User: The target is the bacterial toxin RelG.

Target sequence: MAEYKVYFRESVEKDFSTIPKKDLQKILRRIAALPEDPRPQRHEKLTGQERYRIRQGRYRIVYSIQDKELTVWVVKVGHRKDIYR

Starting nanobody, numbered sequentially like the target: EVQLVESGGGLVQPGRSLTLSCAASGFLNDNFVYGWYRQAPGKQRELVAAIAGGRTKYADSVKGRFTISRDNAKNSIYLQMNSLRPEDTALYYCAKSFLFRREGLFSWYLLYWGQGTQVTVSS

Predicted structure:
Amino acid sequence: MAEYKVYFRESVEKDFSTIPKKDLQKILRRIAALPEDPRPQRHEKLTGQERYRIRQGRYRIVYSIQDKELTVWVVKVGHRKDIYR
Amino acid sequence: EVQLVESGGGLVQPGRSLTLSCAASGFLNDNFVYGWYRQAPGKQRELVAAIAGGRTKYADSVKGRFTISRDNAKNSIYLQMNSLRPEDTALYYCAKSFLFRREGLFSWYLLYWGQGTQVTVSS
Repeated sequence: MAEYKVYFRESVEKDFSTIPKKDLQKILRRIAALPEDPRPQRHEKLTGQERYRIRQGRYRIVYSIQDKELTVWVVKVGHRKDIYR
Repeated sequence: EVQLVESGGGLVQPGRSLTLSCAASGFLNDNFVYGWYRQAPGKQRELVAAIAGGRTKYADSVKGRFTISRDNAKNSIYLQMNSLRPEDTALYYCAKSFLFRREGLFSWYLLYWGQGTQVTVSS
């Protein structure tokens, strides 16, 4: 029903520059589903803050949700071996 | 699954007008930039026009002749092309991308695009 607004931290645009274009397209398509469903079936809620993680292939997308503002912030994207916990 | 379907292309004489339509399979969304791209044989794909929220952007070669618009009720994006020229001949694609702070990256981050609709301006 309500659609969330998705924002990217500036550091995430830097994360994108290290990702092969084919993988990046798939990652961006996965993120594009968050406005309508910010908590998809296979999300993981991370300990502490309202942070969430979803998967796309070998990559992880970490984001936060602000339900009152209908806002999603993508805070980190990276290979599962390199993603900060 | 997101689909974008273009229509409205055809063969027209120089100086005439044509309206292209792009139907989206879901609601139009302010998270995204919607745009028209074109590619002629042997040439690079180029941005023609883009719309994001209330902002529009046009290639210099079409400013004053083409107008992009959106109709949220019909989930559609339009390109009104006036004063058509032979050099406007191309396959026209409707496309969807994220709105990034660095707007010059639209062509590198296209999420989805249609099959295209051919516009041929013959003199």

All structures and effects on binding here are computed predictions, not measurements.

What happens in the first round, with Y to G at position 109 and L to I at position 111 of the binder?

Reply: Predicted binding is weaker. Both original CDR3 residues rest on the target's helical L28, and L111 also meets target R29 through packing and a backbone hydrogen bond. The variant cannot be placed reliably. Losing the aromatic ring or changing the branching may loosen this patch, but the two effects are not separated.

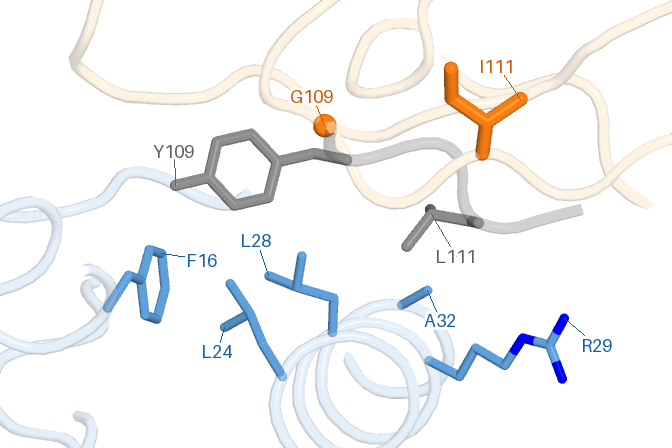
Y to G at position 109 and L to I at position 111 near target L24, L28 and R29, with old side chains gray, new ones orange and target residues blue. Each close-up shows one of several predicted models, with close polar atoms joined by dashes; the text follows the consensus of the predictions, so the two can differ.

User: What about R to G at position 102?

Reply: This is predicted to be beneficial, and the variant becomes the template for further replacements. In CDR3, R102 only grazes target E13, while G102 lightly brushes target Y7, F8 and W73. The gain appears next door: binder E103 now lies against target R9 and W73 and hydrogen-bonds to the backbone of target E10. Glycine probably gives the loop the room or flexibility to settle there.

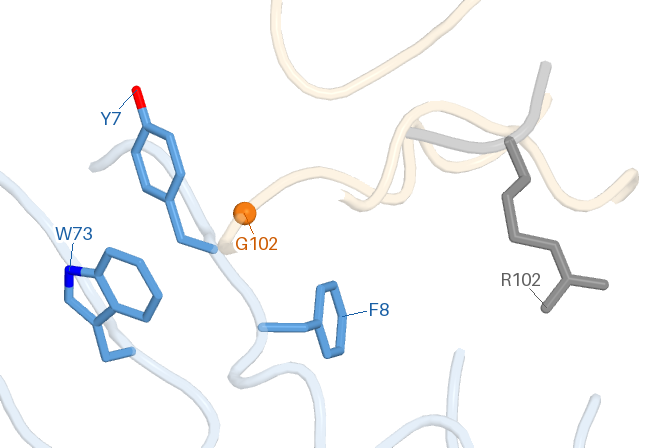
R to G at position 102, beside target Y7, F8 and W73.

User: And D to E at position 30 with G to L at position 102?

Reply: Predicted binding is much weaker than the template's. D30, in CDR1, has no consistent partner, G102 skims the target's aromatic residues, and no dependable pose emerges for the variant. Leucine may crowd the loop, though this round alone cannot assign the blame.

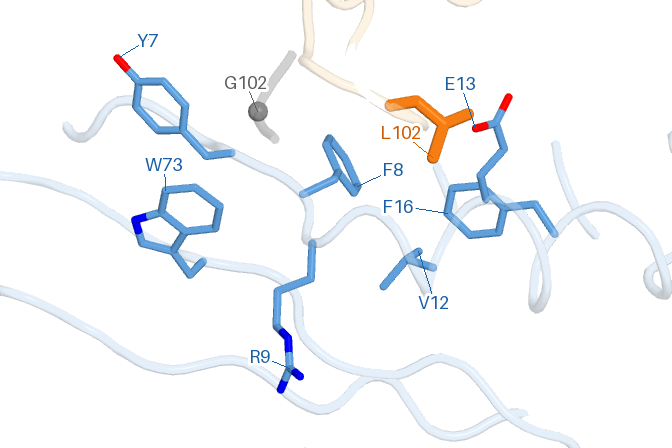
G to L at position 102, near target Y7, F8, E13 and W73.

User: How does G to M at position 102 fare with Y to E at position 112?

Reply: The pair is predicted to be strongly deleterious. Binder Y112, in CDR3, leans on target R29. Glutamate could in principle pair with that arginine, but the model finds no convincing arrangement. Renewed bulk at 102, the missing ring at 112, or both could be responsible.

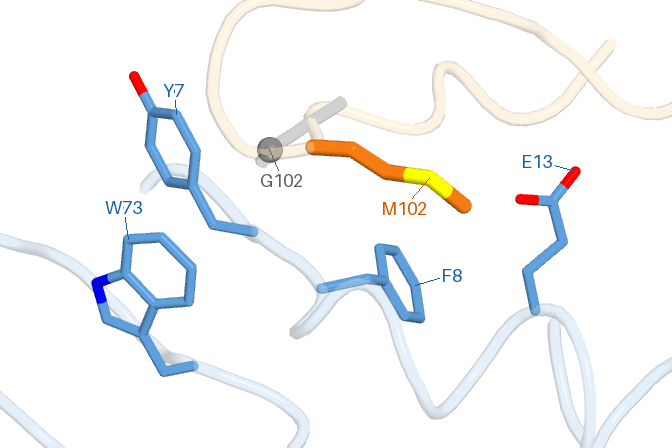
G to M at position 102, with target Y7, F8, E13 and W73.

User: What does F to I at position 98 do?

Reply: It strengthens predicted binding and joins the template. This CDR3 residue keeps its hydrophobic contacts with target F8, I31 and A32 while giving up V6. Elsewhere, binder Y109 reaches target F16, and the backbone of binder L110 hydrogen-bonds to target Q25. The smaller side chain may let the loop reseat, apparently outweighing two costs: binder L105 leaves target F8, and binder E103 nears the like-charged target E10.

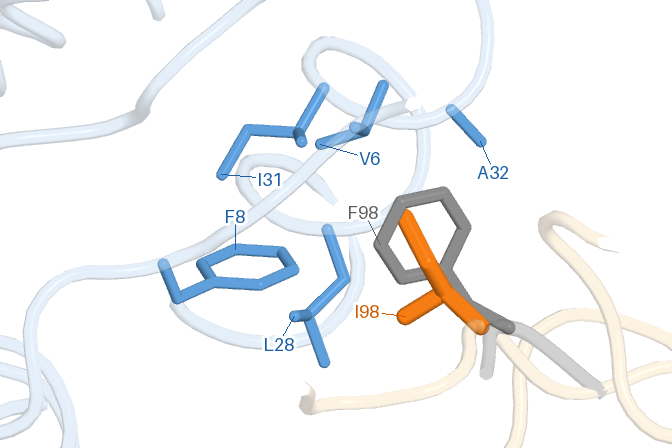
F to I at position 98, among target V6, F8, I31 and A32.

User: What about R to Y at position 101 with L to H at position 110?

Reply: Predicted binding falls sharply. In the template's CDR3, R101 hydrogen-bonds to the backbone of target V6, lies along Y7 and pairs backbone to backbone with F8, while binder L110 makes its backbone bond to target Q25. The variant's placement is uncertain. Tyrosine may not reproduce arginine's hold on the target strand, but histidine could also contribute.

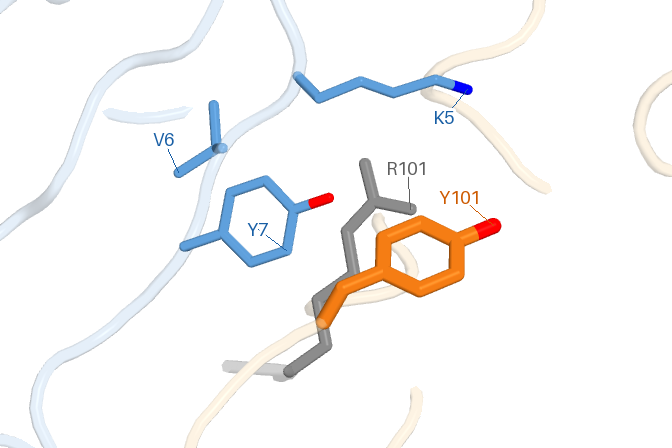
R to Y at position 101, alongside target K5, V6 and Y7.

User: And R to W at position 101 alone?

Reply: This is predicted to be highly deleterious. Tryptophan still touches target Y7, but the hydrogen bonds to V6 and F8 disappear. Binder I98 also loses target I31, and binder F100 loses target V12. Aromatic packing seems a poor substitute for polar bonds to the strand's backbone.

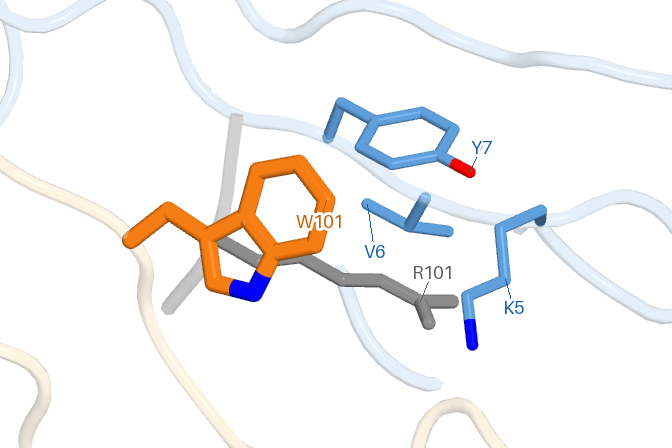
R to W at position 101, alongside target K5, V6 and Y7.

User: How about N to I at position 31?

Reply: Binding is predicted to be far weaker. N31, in CDR1, hydrogen-bonds to the backbone of target Y4 and V6 and nestles against K5 and P35. Isoleucine is similar in size, but its side chain cannot form those bonds, which may explain why the variant has no reliable pose.

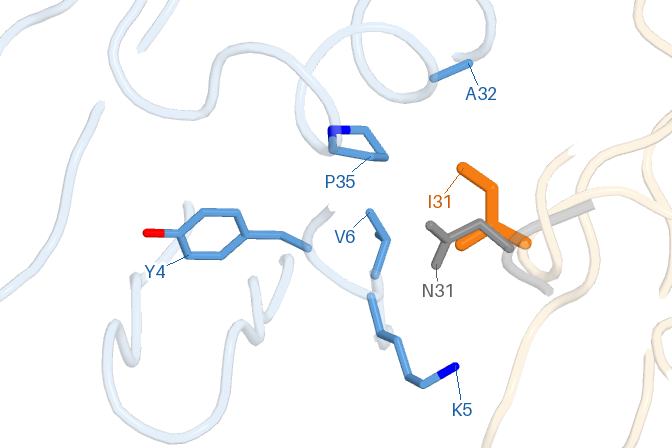
N to I at position 31, near target Y4, K5, V6 and P35.

User: What comes of R to M at position 101?

Reply: A large loss in predicted binding. Methionine preserves the backbone pairing with target F8 but loses the bond to V6 and the contact with Y7. A new backbone hydrogen bond from binder D30 to target K5 does not compensate. Both methionine and tryptophan lack the V6 bond, suggesting that arginine's polar tip matters.

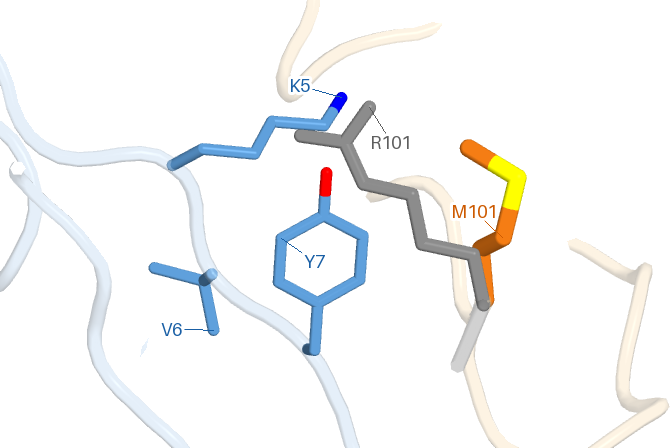
R to M at position 101, alongside target K5, V6 and Y7.

User: And G to L at position 102 by itself?

Reply: The replacement is predicted to be strongly deleterious. Leucine trades glycine's light contacts with target Y7, F8 and W73 for a glancing one with E13, much like the original arginine. Binder E103 loses its bond to the target E10 backbone, and binder I98 loses target I31. This supports the idea that a bulky residue here disturbs its neighbours.

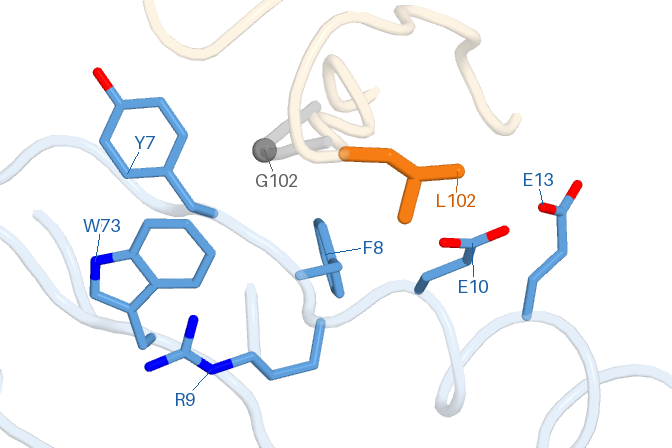
G to L at position 102, with target Y7, F8, E10, E13 and W73.

User: What about F to L at position 32?

Reply: Predicted binding is much weaker. F32, in CDR1, covers the target's helical A32, and the leucine variant cannot be positioned with confidence. A broad ring may suit that small residue better, though this contact hardly explains so large an effect.

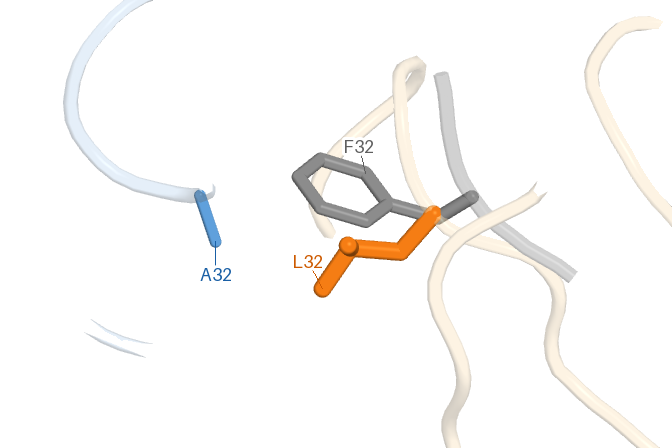
F to L at position 32, facing target A32.

User: And F to G at position 32 with F to N at position 100?

Reply: Together they are predicted to be severely deleterious. Glycine removes the ring over target A32, while asparagine puts a polar group where CDR3's F100 meets target F8, V12, E13 and F16. No trustworthy pose remains. Lost hydrophobic packing is a likely cause, but each site's share is unknown.

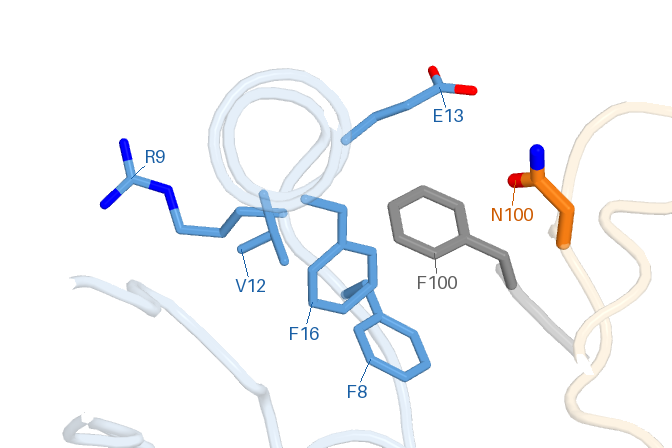
F to N at position 100, near target F8, V12, E13 and F16.

User: How does D to R at position 30 turn out?

Reply: It greatly weakens predicted binding. Binder D30 only skims target K5, whereas arginine presses against it, bringing two positive charges together. Binder E103 also loses its bond to the target E10 backbone. Repulsion is a plausible reason for this particular replacement's effect.

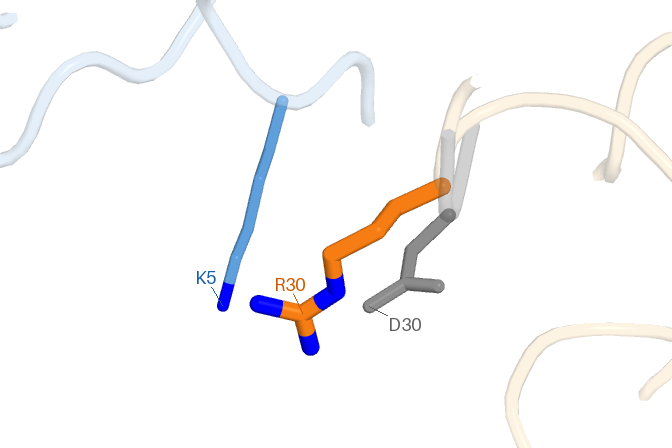
D to R at position 30, beside target K5.

User: What about N to F at position 31 with I to V at position 98?

Reply: This round is predicted to be very deleterious, and the complex has no well-defined arrangement. Phenylalanine, like isoleucine earlier, cannot supply N31's side-chain bonds to target Y4 and V6. Valine also offers less surface to target F8, I31 and A32, although its own effect is not isolated.

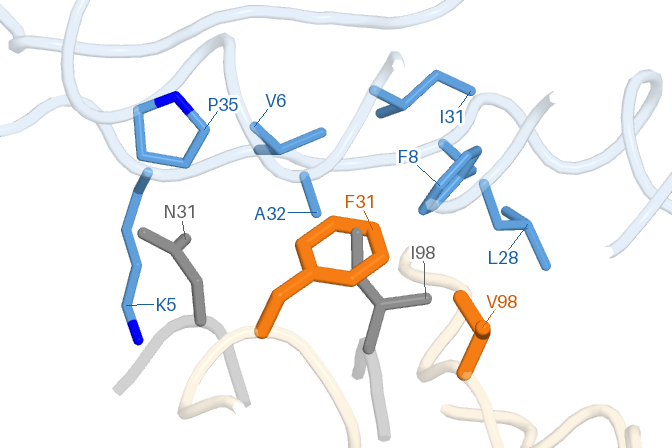
N to F at position 31 and I to V at position 98, with target K5, V6, F8, I31 and A32.

User: And N to S at position 29?

Reply: Predicted binding is stronger, so S29 enters the template. In CDR1, serine keeps the hydrogen bond to E3 in a target loop while shedding asparagine's packing against it. Binder N31 now bonds to E3 too, perhaps because its smaller neighbour leaves room.

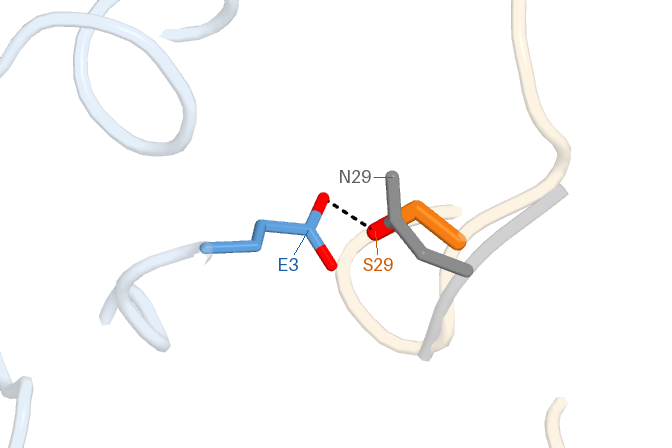
N to S at position 29, beside target E3.

User: What happens with F to L at position 100 and Y to W at position 112?

Reply: The pair is predicted to be beneficial, and both are kept. Binder L100 retains target F8 but releases V12, E13 and F16, while the larger W112 spans target R29 and now A32. Binder L105 moves onto target F8 and E13, and binder I98 exchanges target F8 for L28. Binder N31 loses its bond to target E3, and binder Y109 leaves target F16. The gain may come from this overall repacking, and neither replacement can be credited alone.

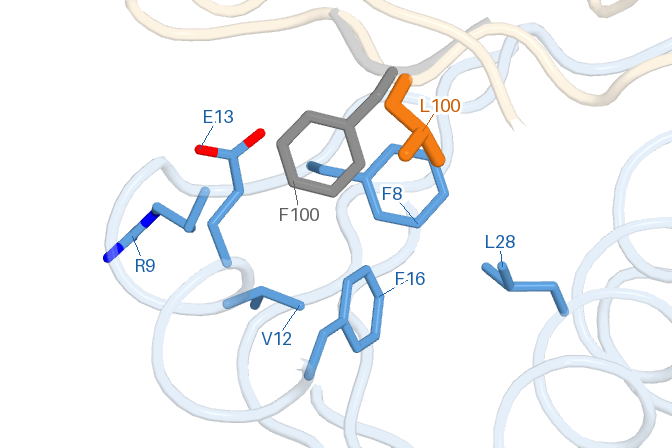
F to L at position 100, near target F8, V12, E13 and F16.

User: Which design ranks highest overall?

Reply: The template carrying S29, I98, L100, G102 and W112, with a confidently modelled interface and much stronger predicted binding than the start.

Its sequence: EVQLVESGGGLVQPGRSLTLSCAASGFLSDNFVYGWYRQAPGKQRELVAAIAGGRTKYADSVKGRFTISRDNAKNSIYLQMNSLRPEDTALYYCAKSILLRGEGLFSWYLLWWGQGTQVTVSS

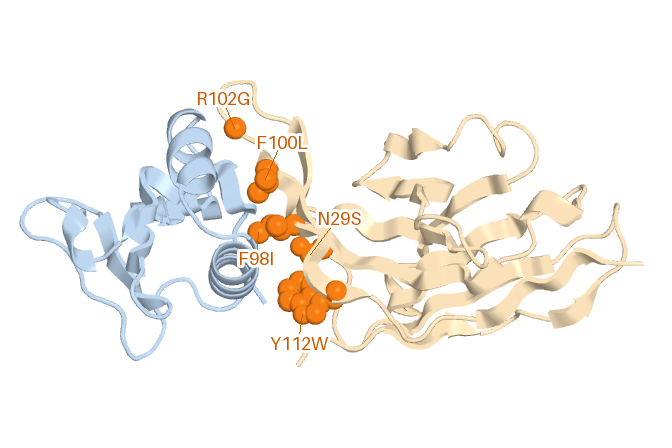
The whole final complex, with the target pale blue, the binder pale orange and side chains that differ from the start as orange spheres.

User: What does this target want from a binder?

Reply: The predictions favor hydrogen bonds to the target backbone from Y4 to F8, supplied by binder N31 and R101, with a small polar S29 meeting target E3. They also favor glycine at binder position 102, which appears to let E103 form a salt bridge with target R9 and bond to the E10 backbone.

Around target F8 and the helix from L24 to A32, they favor hydrophobic binder side chains: aliphatic I98, L100, L105 and L111, and aromatic F32, Y109 and W112. Of these, only positions 32 and 98 are tested singly.

The binder changes they disfavor are hydrophobic replacements at 31 or 101, bulk at 102, a smaller side chain at 32, and a positive charge at 30 beside target K5.